Student: A tyrosine on a loop, with aliphatic and acidic residues nearby, marks this site on a NifU N-terminal domain-containing protein from Sulfolobaceae.

The target sequence is: MGNMVKDECGCVITRKYASDFLIKRVYDKPKGKEIATVRIDESRWFKLFYDGEKITYKSSECPVTIITLEALCEAFEEKKDPKEFLNSIKGFTLNDIAKKVMEQFLGVINEKSGLHS

The starting minibinder, 89 residues long, is: SRRRFFRVIKLGLRIGAYLLRNHPRARRATERMLRRVERIDAEDEGSMSEREIARMLRRRAEELAGFLGPENREEVMRIMLTAIARALR

Co-folded model of the target and the binder:
């Protein structure tokens, strides 16, 4: 697990490691309606599904894409700020691919104004 | 299923190698584990059970961890045990 840290209100939270997001939802059956299909490049793509509460995904098997999506889906479920959440993950760095995934994910959420993390 | 096990464990080792990218010895050892699993999947689908493969991978991860400092040792074991647990789910 990660290191103990405090949030803005002084509440203790556990810092997450990138390994915490290893193979959580990537092969699970997605739930709900497909709300987006995104192609990042020739080999990297993802789809988002929303069931009214949680976002799930399917994606190409790129490690960076998968880890980023797992973290973003968790941030959405936990109602955390996605950028702050990803930046708090030990062992993970927002490279160009991860930034594109995050930007596309957030763009979808903003277009569907009823979806808040 | 056995097909799901191999899909999950191979992806887990690929992600593991990526997460260990700043530890060349650990990354290379993880890539060797992946190649071993790929060979088992391709050559003899029934000779080793999923649990036997998992035990082999755990043993290799422990051996790798034994050559690392305490912090790197913990990271390797966290990654490998998570990948194995997900594959056996």

How do they meet?

Tutor: That tyrosine is the target's Tyr27. Binder helix 1 lies against it and a hydrophobic patch including Ile23, Pro63, Ile66 and Ile67, while helix 4 follows the target from Tyr17 to Ile23. All structures and binding verdicts here come from computation, not experiment.

Student: What does L11H/Y18W/I79M do? In helix 1, Leu11 touches target Ile23, Tyr27, Glu61 and Ile66, and Tyr18 covers target Pro63 and Val64. Ile79, in helix 4, grazes target Ser19 and Leu22.

Tutor: Predicted affinity falls steeply, and no reliable pose emerges. Histidine may be too polar for leucine's largely hydrophobic surroundings, though any of the changes could be responsible.

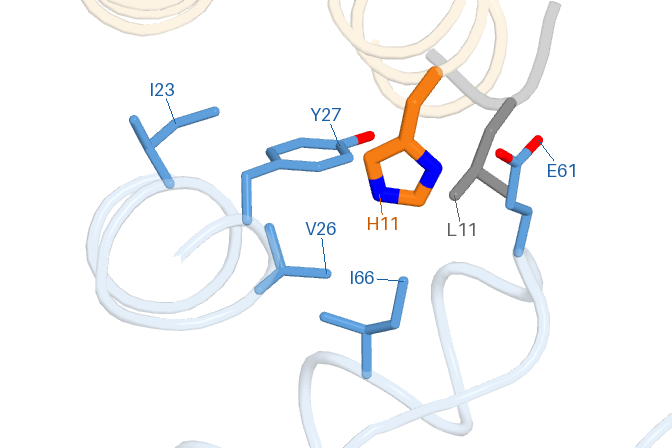
L11H is shown near Ile23, Tyr27 and Ile66, with the old side chain gray, the new one orange and these target residues blue. In every panel, a dashed line is a polar contact in that particular model; the discussion ignores those that don't recur across predictions.

Student: And L11Y/R21A/I79V, which also replaces binder Arg21, a loop residue just brushing target Thr93?

Tutor: It is a far poorer predicted binder than the start, again with uncertain placement. Tyrosine may be too bulky for position 11.

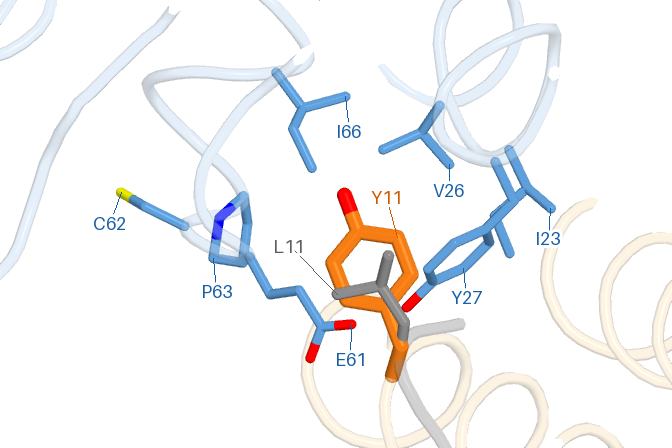
L11Y is shown among target Ile23, Tyr27, Glu61 and Ile66.

Student: What about V8A/I79H/A83L? Binder Val8 rests on target Ile23 and Tyr27, while Ala83 in helix 4, like Ile79, hardly reaches target Leu22.

Tutor: Predicted affinity rises sharply, making this the current lead. The binder shifts, and its Ala8 and Gly12 form backbone hydrogen bonds to target Tyr27. Ala8 and Leu83 lie against that tyrosine, and His79 meets target Ile23. Shrinking one side chain while enlarging another plausibly seats the ring between the helices, but no change can be credited alone.

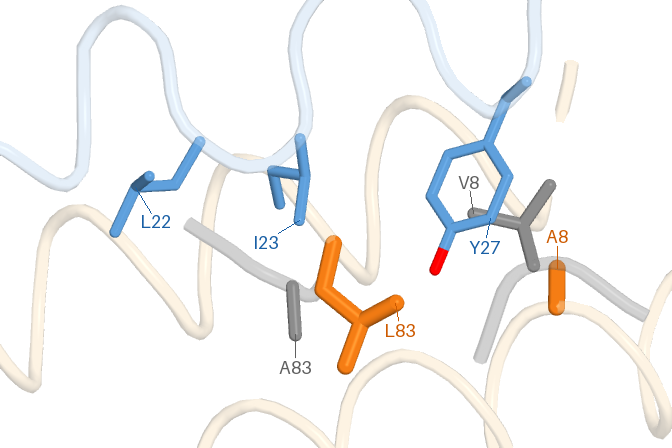
V8A and A83L appear with target Leu22, Ile23 and Tyr27.

Student: Building on that, how does R21Q/T82I fare? Binder Arg21 now hydrogen-bonds to the backbone of target Gly91, and Thr82 in helix 4 touches target Ile23.

Tutor: Predicted binding is improved, so this becomes the current lead. Gln21 only skims Gly91, and Ile82 keeps the Ile23 contact. Isoleucine may suit that nonpolar neighbor better than threonine does, although the two changes are not separated.

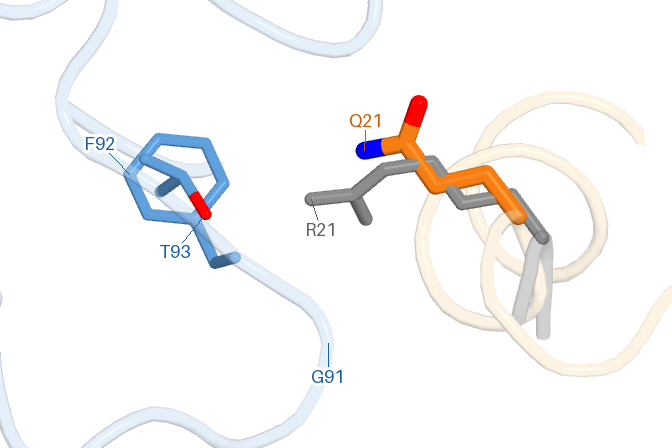
R21Q is shown beside target Gly91, Phe92 and Thr93.

Student: What happens with A8I/R14M? Binder Ala8 adjoins target Tyr27, and Arg14 in helix 1 bonds to target Glu61's backbone and leans on Pro63.

Tutor: Predicted affinity falls. Ile8 and Met14 still touch Tyr27 and Pro63 respectively, but both positions lose their hydrogen bonds, which extra hydrophobic contact apparently cannot replace.

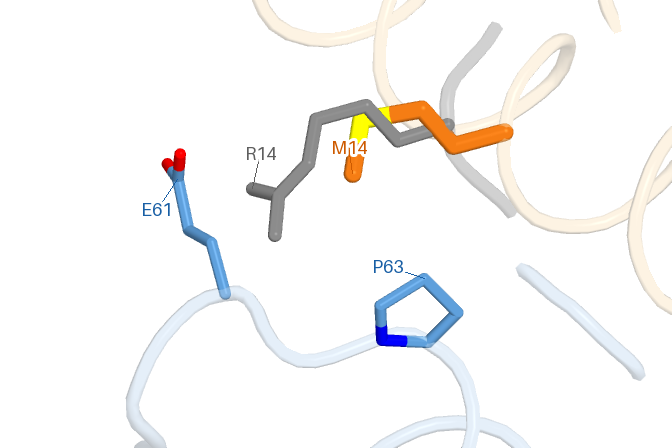
R14M appears next to target Glu61 and Pro63.

Student: And I15F/H79Y/R86N? Binder Ile15 sits among target Ile23, Pro63, Ile66 and Ile67, and His79 against target Ile23. Arg86, in helix 4, bonds to target Lys24's backbone, lies on Tyr27 and pairs with Asp28.

Tutor: Predicted binding is greatly reduced. The pose moves, breaking the backbone bonds to Tyr27. Phe15 trades Ile23 and Ile67 for target Leu22, Tyr79 adds target Ser19, and Asn86 retains only Tyr27. The larger rings may displace the helices, and asparagine has no charge to offer Asp28.

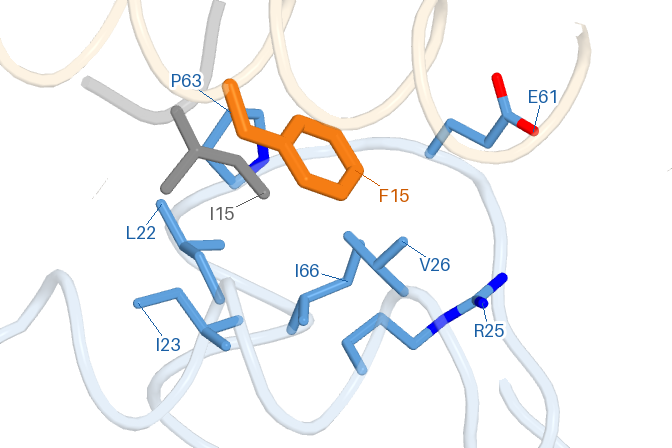
I15F is shown with target Leu22, Ile23, Pro63 and Ile66.

Student: How about R14Y/E74W/I82Y? Besides Arg14, it replaces binder Glu74, on target Tyr17, and Ile82, on target Ile23.

Tutor: This is a much poorer predicted binder. In a shifted pose, Tyr14 keeps target Pro63 without the Glu61 bond, Trp74 has no stable partner, and Tyr82 moves to target Lys24. Binder Glu71 also loses its salt bridge to target Lys90. The combined bulk probably fits badly.

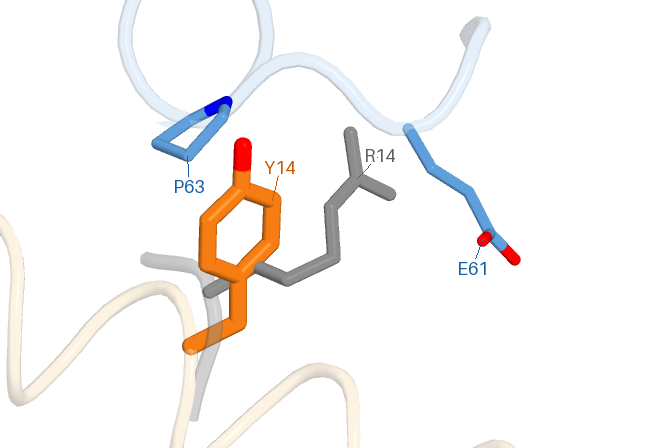
R14Y appears beside target Glu61 and Pro63.

Student: What follows from R7A/E75Y/R78Y? Binder Arg7 and Arg78 form salt bridges with target Glu61 and Asp20 respectively. Binder Glu75 hydrogen-bonds to target Ala18 and Ser19 and, like Arg78, touches target Tyr17.

Tutor: Predicted affinity falls a long way. Ala7 and Tyr78 make no lasting contact, and Tyr75 keeps just Tyr17. This polar edge of the site seems to need charges and hydrogen bonds more than aromatic surface.

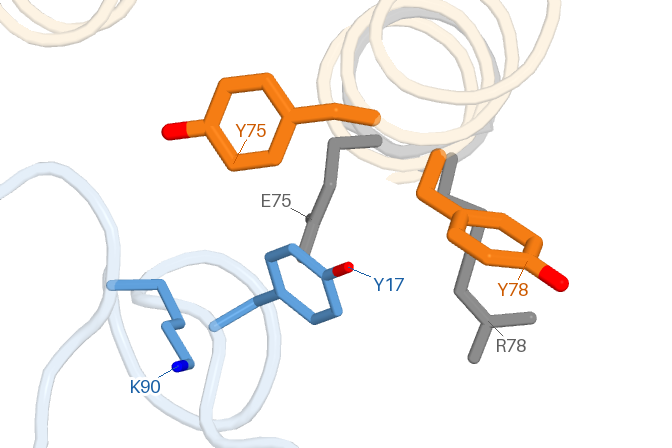
E75Y and R78Y appear with target Tyr17 and Lys90, the old binder overlaid on the new pose.

Student: And R7K/A8I/R78I, which alters the same salt-bridging arginines and the alanine beside target Tyr27?

Tutor: Predicted binding is reduced. Lys7 scarcely reaches target Glu61, Ile78 keeps target Tyr17 but loses Asp20, and Ile8 again lacks the backbone bond. Lysine may be too short here, and a branched residue at 8 may hold Tyr27 away from the helix.

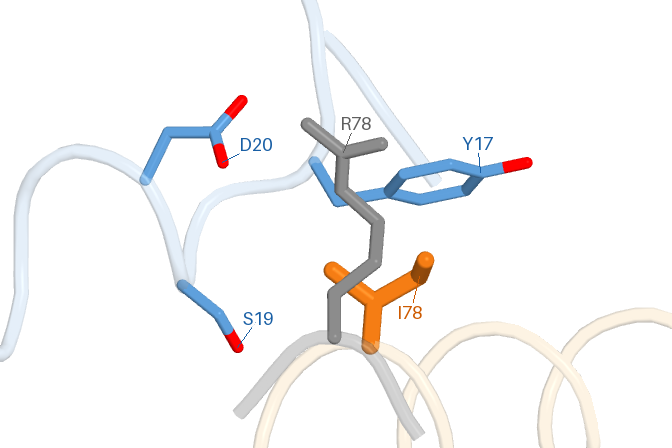
R78I is shown near target Tyr17, Ser19 and Asp20.

Student: What does Q21R/L83A give? Binder Gln21 is at the fringe of target Gly91, and Leu83 lies against target Tyr27.

Tutor: A far poorer predicted binder. Arg21 regains its bond to Gyly91's backbone, while Ala83 almost loses Tyr27. That suggests leucine's cover of the ring matters, though a cost from arginine cannot be excluded.

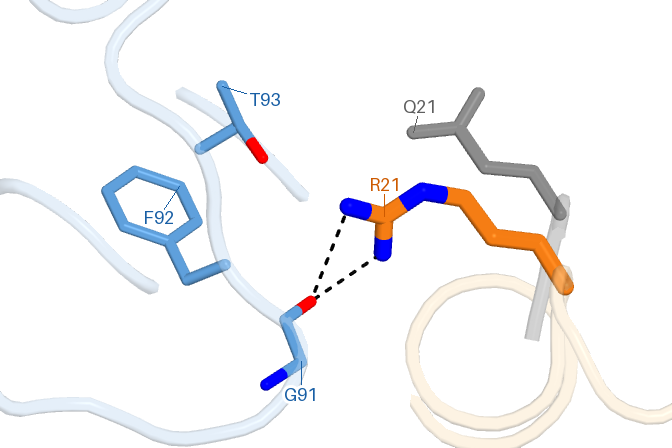
Q21R appears alongside target Gly91, Phe92 and Thr93.

Student: How does L19G/E74V/H79V fare? Leu19 in helix 1 touches target Leu22 and Ile67, while binder Glu74 and His79 meet target Tyr17 and Ile23.

Tutor: Predicted affinity falls heavily, leaving no dependable pose. Glycine removes a hydrophobic side chain, and both glycine and valine favor helices less than leucine does, so packing and folding could each suffer.

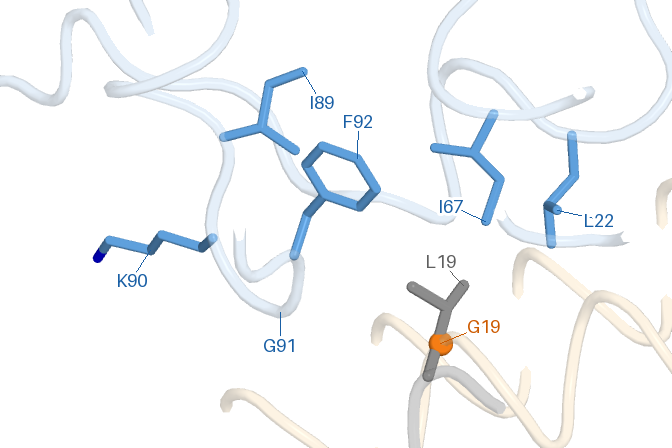
L19G is shown with target Leu22, Ile67 and Phe92.

Student: What about R7Y/R86G? These binder arginines pair with target Glu61 and Asp28.

Tutor: Predicted binding is strongly reduced. Tyr7 touches Glu61 without a salt bridge, and Gly86 has only a glancing contact with target Tyr27. Binder Glu75 loses its bonds to the target backbone too. The arginines likely help position the binder by matching those acidic residues.

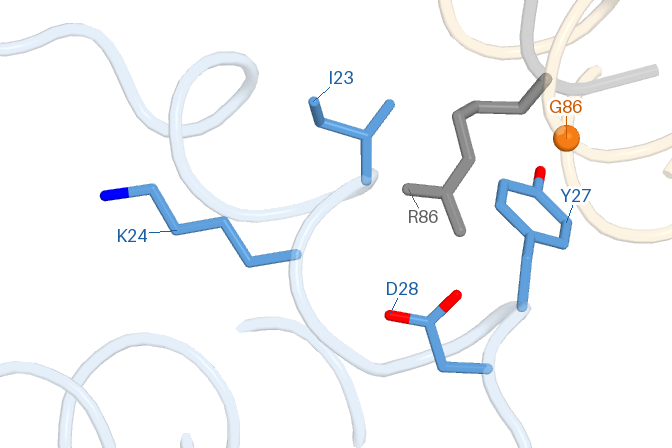
R86G appears near target Lys24, Tyr27 and Asp28.

Student: And L11W/E75V/H79L? In the current lead, Leu11 contacts target Glu61 and Ile66, Glu75 bonds to target Ala18 and Ser19, and His79 touches target Ile23.

Tutor: There is a large fall in predicted affinity, and the binder cannot be placed reliably. Tryptophan may overfill position 11, while valine's side chain cannot accept hydrogen bonds as glutamate's does.

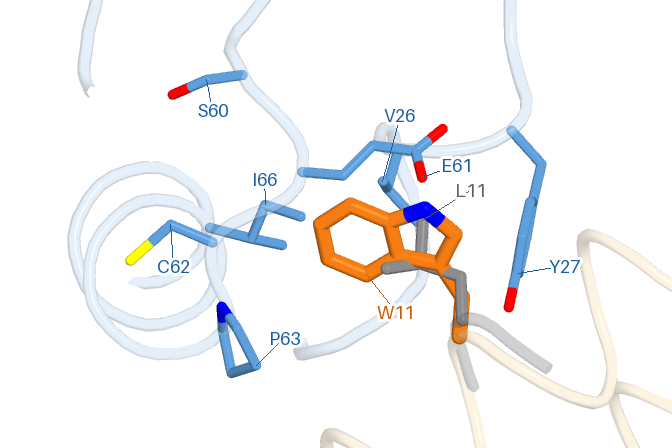
L11W, overlaid on the earlier design's pose, is shown among target Tyr27, Glu61 and Ile66.

Student: What happens with R14K/E75W/R86F? All three old side chains bond to the target backbone, at Glu61, at Ala18 and Ser19, and at Lys24.

Tutor: It is a poorer predicted binder. Lys14 grazes target Pro63, Trp75 rests on Ser19, and Phe86 on target Tyr27, which loses its bonds to the binder backbone. Packing seems an incomplete substitute for those polar links.

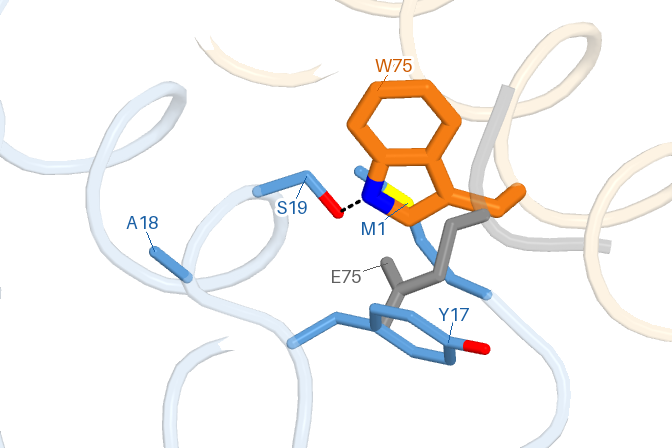
E75W appears beside target Tyr17, Ala18 and Ser19.

Student: How about L11F/R78K, replacing the leucine on target Ile66 and the arginine paired with target Asp20?

Tutor: Predicted binding is greatly reduced, with no trustworthy pose. Lysine preserves the charge, so suspicion leans toward phenylalanine. Every ring tried at 11 accompanies this result, suggesting a space shaped for leucine, although none is tested alone.

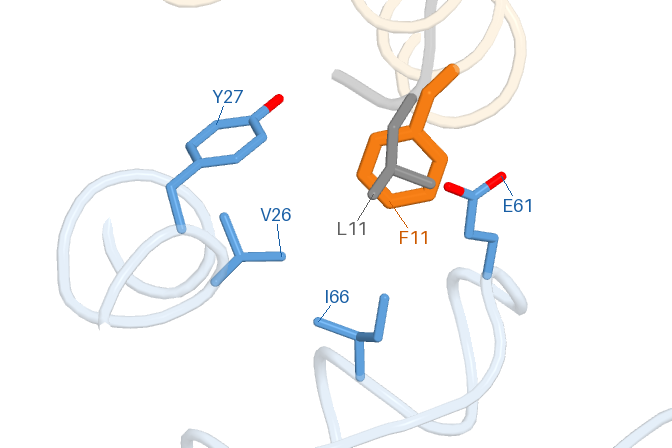
L11F is shown with target Val26, Tyr27, Glu61 and Ile66.

Student: And Y18F/H79W? Binder Tyr18 now spans target Pro63, Val64, Ile67 and Phe92, while His79 sits on target Ile23.

Tutor: Predicted affinity falls. Phe18 keeps only Val64 and Phe92, Trp79 turns to target Ser19 and Leu22, and the backbone bonds to target Tyr27 disappear. They also vanish in the design with Tyr79, hinting that large rings there disturb the fit, though the missing hydroxyl at 18 may contribute.

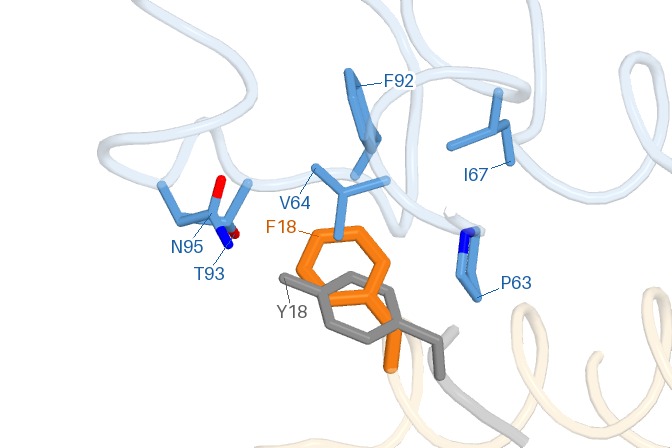
Y18F appears among target Pro63, Val64, Ile67 and Phe92.

Student: What does L19I/E74Y/I82L do? Binder Leu19 meets target Leu22 and Ile67, Glu74 meets target Tyr17, and Ile82 meets target Ile23.

Tutor: It makes a much poorer predicted binder. Ile19 and Tyr74 keep the same partners, while Leu82 only brushes target Ser19 and Ile23. Side-chain branching may matter, but the contacts do not explain so large a loss.

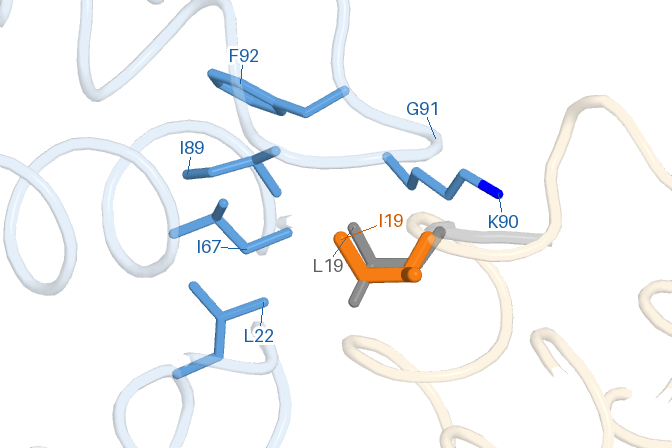
L19I is shown near target Leu22, Ile67 and Phe92.

Student: What about I15T/R86E? Binder Ile15 sits in the hydrophobic patch, and Arg86 pairs with target Asp28.

Tutor: Predicted affinity falls sharply, and the pose is unresolved. Threonine would bring a hydroxyl into nonpolar surroundings, and glutamate would face a like charge; either could account for it.

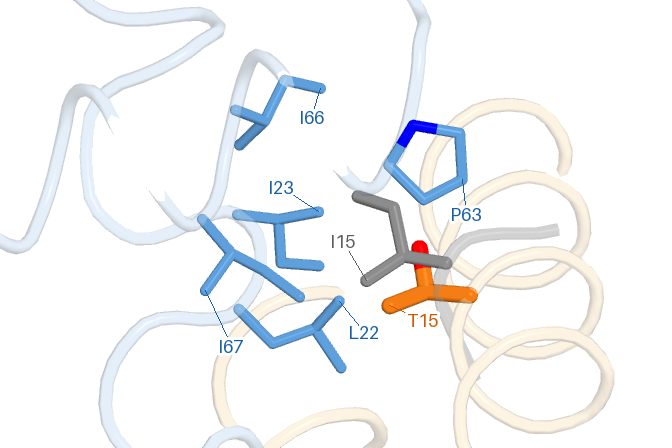
I15T appears with target Ile23, Pro63, Ile66 and Ile67.

Student: And Y18V/R78V/R86W? That replaces the tyrosine reaching from target Pro63 to Phe92 and the arginines paired with target Asp20 and Asp28.

Tutor: Predicted binding is reduced by a wide margin. Val18 reaches only target Pro63 and Ile67, and Val78 has no consistent partner. Trp86 spreads over target Ile23, Val26 and Tyr27, which apparently cannot offset the lost salt bridges and smaller side chain at 18.

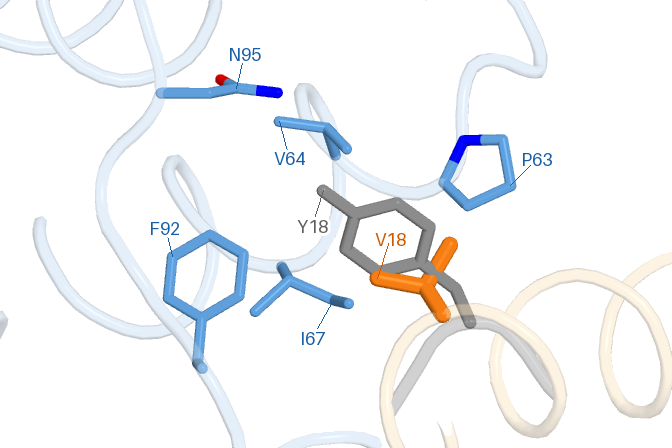
Y18V is shown beside target Pro63, Val64, Ile67 and Phe92.

Student: Which design comes out best overall?

Tutor: The current lead, carrying V8A/R21Q/I79H/T82I/A83L. It is a far better predicted binder than the start, with a confidently modelled interface.

Its sequence is: SRRRFFRAIKLGLRIGAYLLQNHPRARRATERMLRRVERIDAEDEGSMSEREIARMLRRRAEELAGFLGPENREEVMRHMLILIARALR

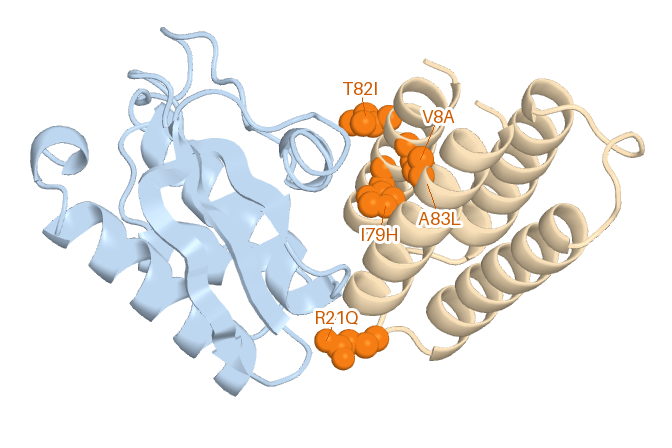
The whole final complex shows the target in pale blue, the binder in pale orange and side chains that differ from the start as orange spheres.

Student: So what does this target want from a binder?

Tutor: The changes come in groups, so preferences at single positions are inferences. The predictions favor a snug seat for target Tyr27, with small Ala8 and Gly12 offering their backbone and Leu83 covering the ring. They favor aliphatic Leu11, Ile15, Leu19 and Ile82 on the hydrophobic patch, a modest-sized His79 beside target Ile23, and a broad Tyr18 reaching target Phe92.

Around that core, they favor binder arginines at 7, 78, 86 and 89 facing target Glu61, Asp20 and Asp28, binder Glu71 facing target Lys90, and Arg14 and Glu75 bonding to the target backbone. They argue against rings at 11, extra bulk at 8 or 79, polar or aromatic replacements at 15, and trading salt bridges or hydrogen bonds for hydrophobic surface.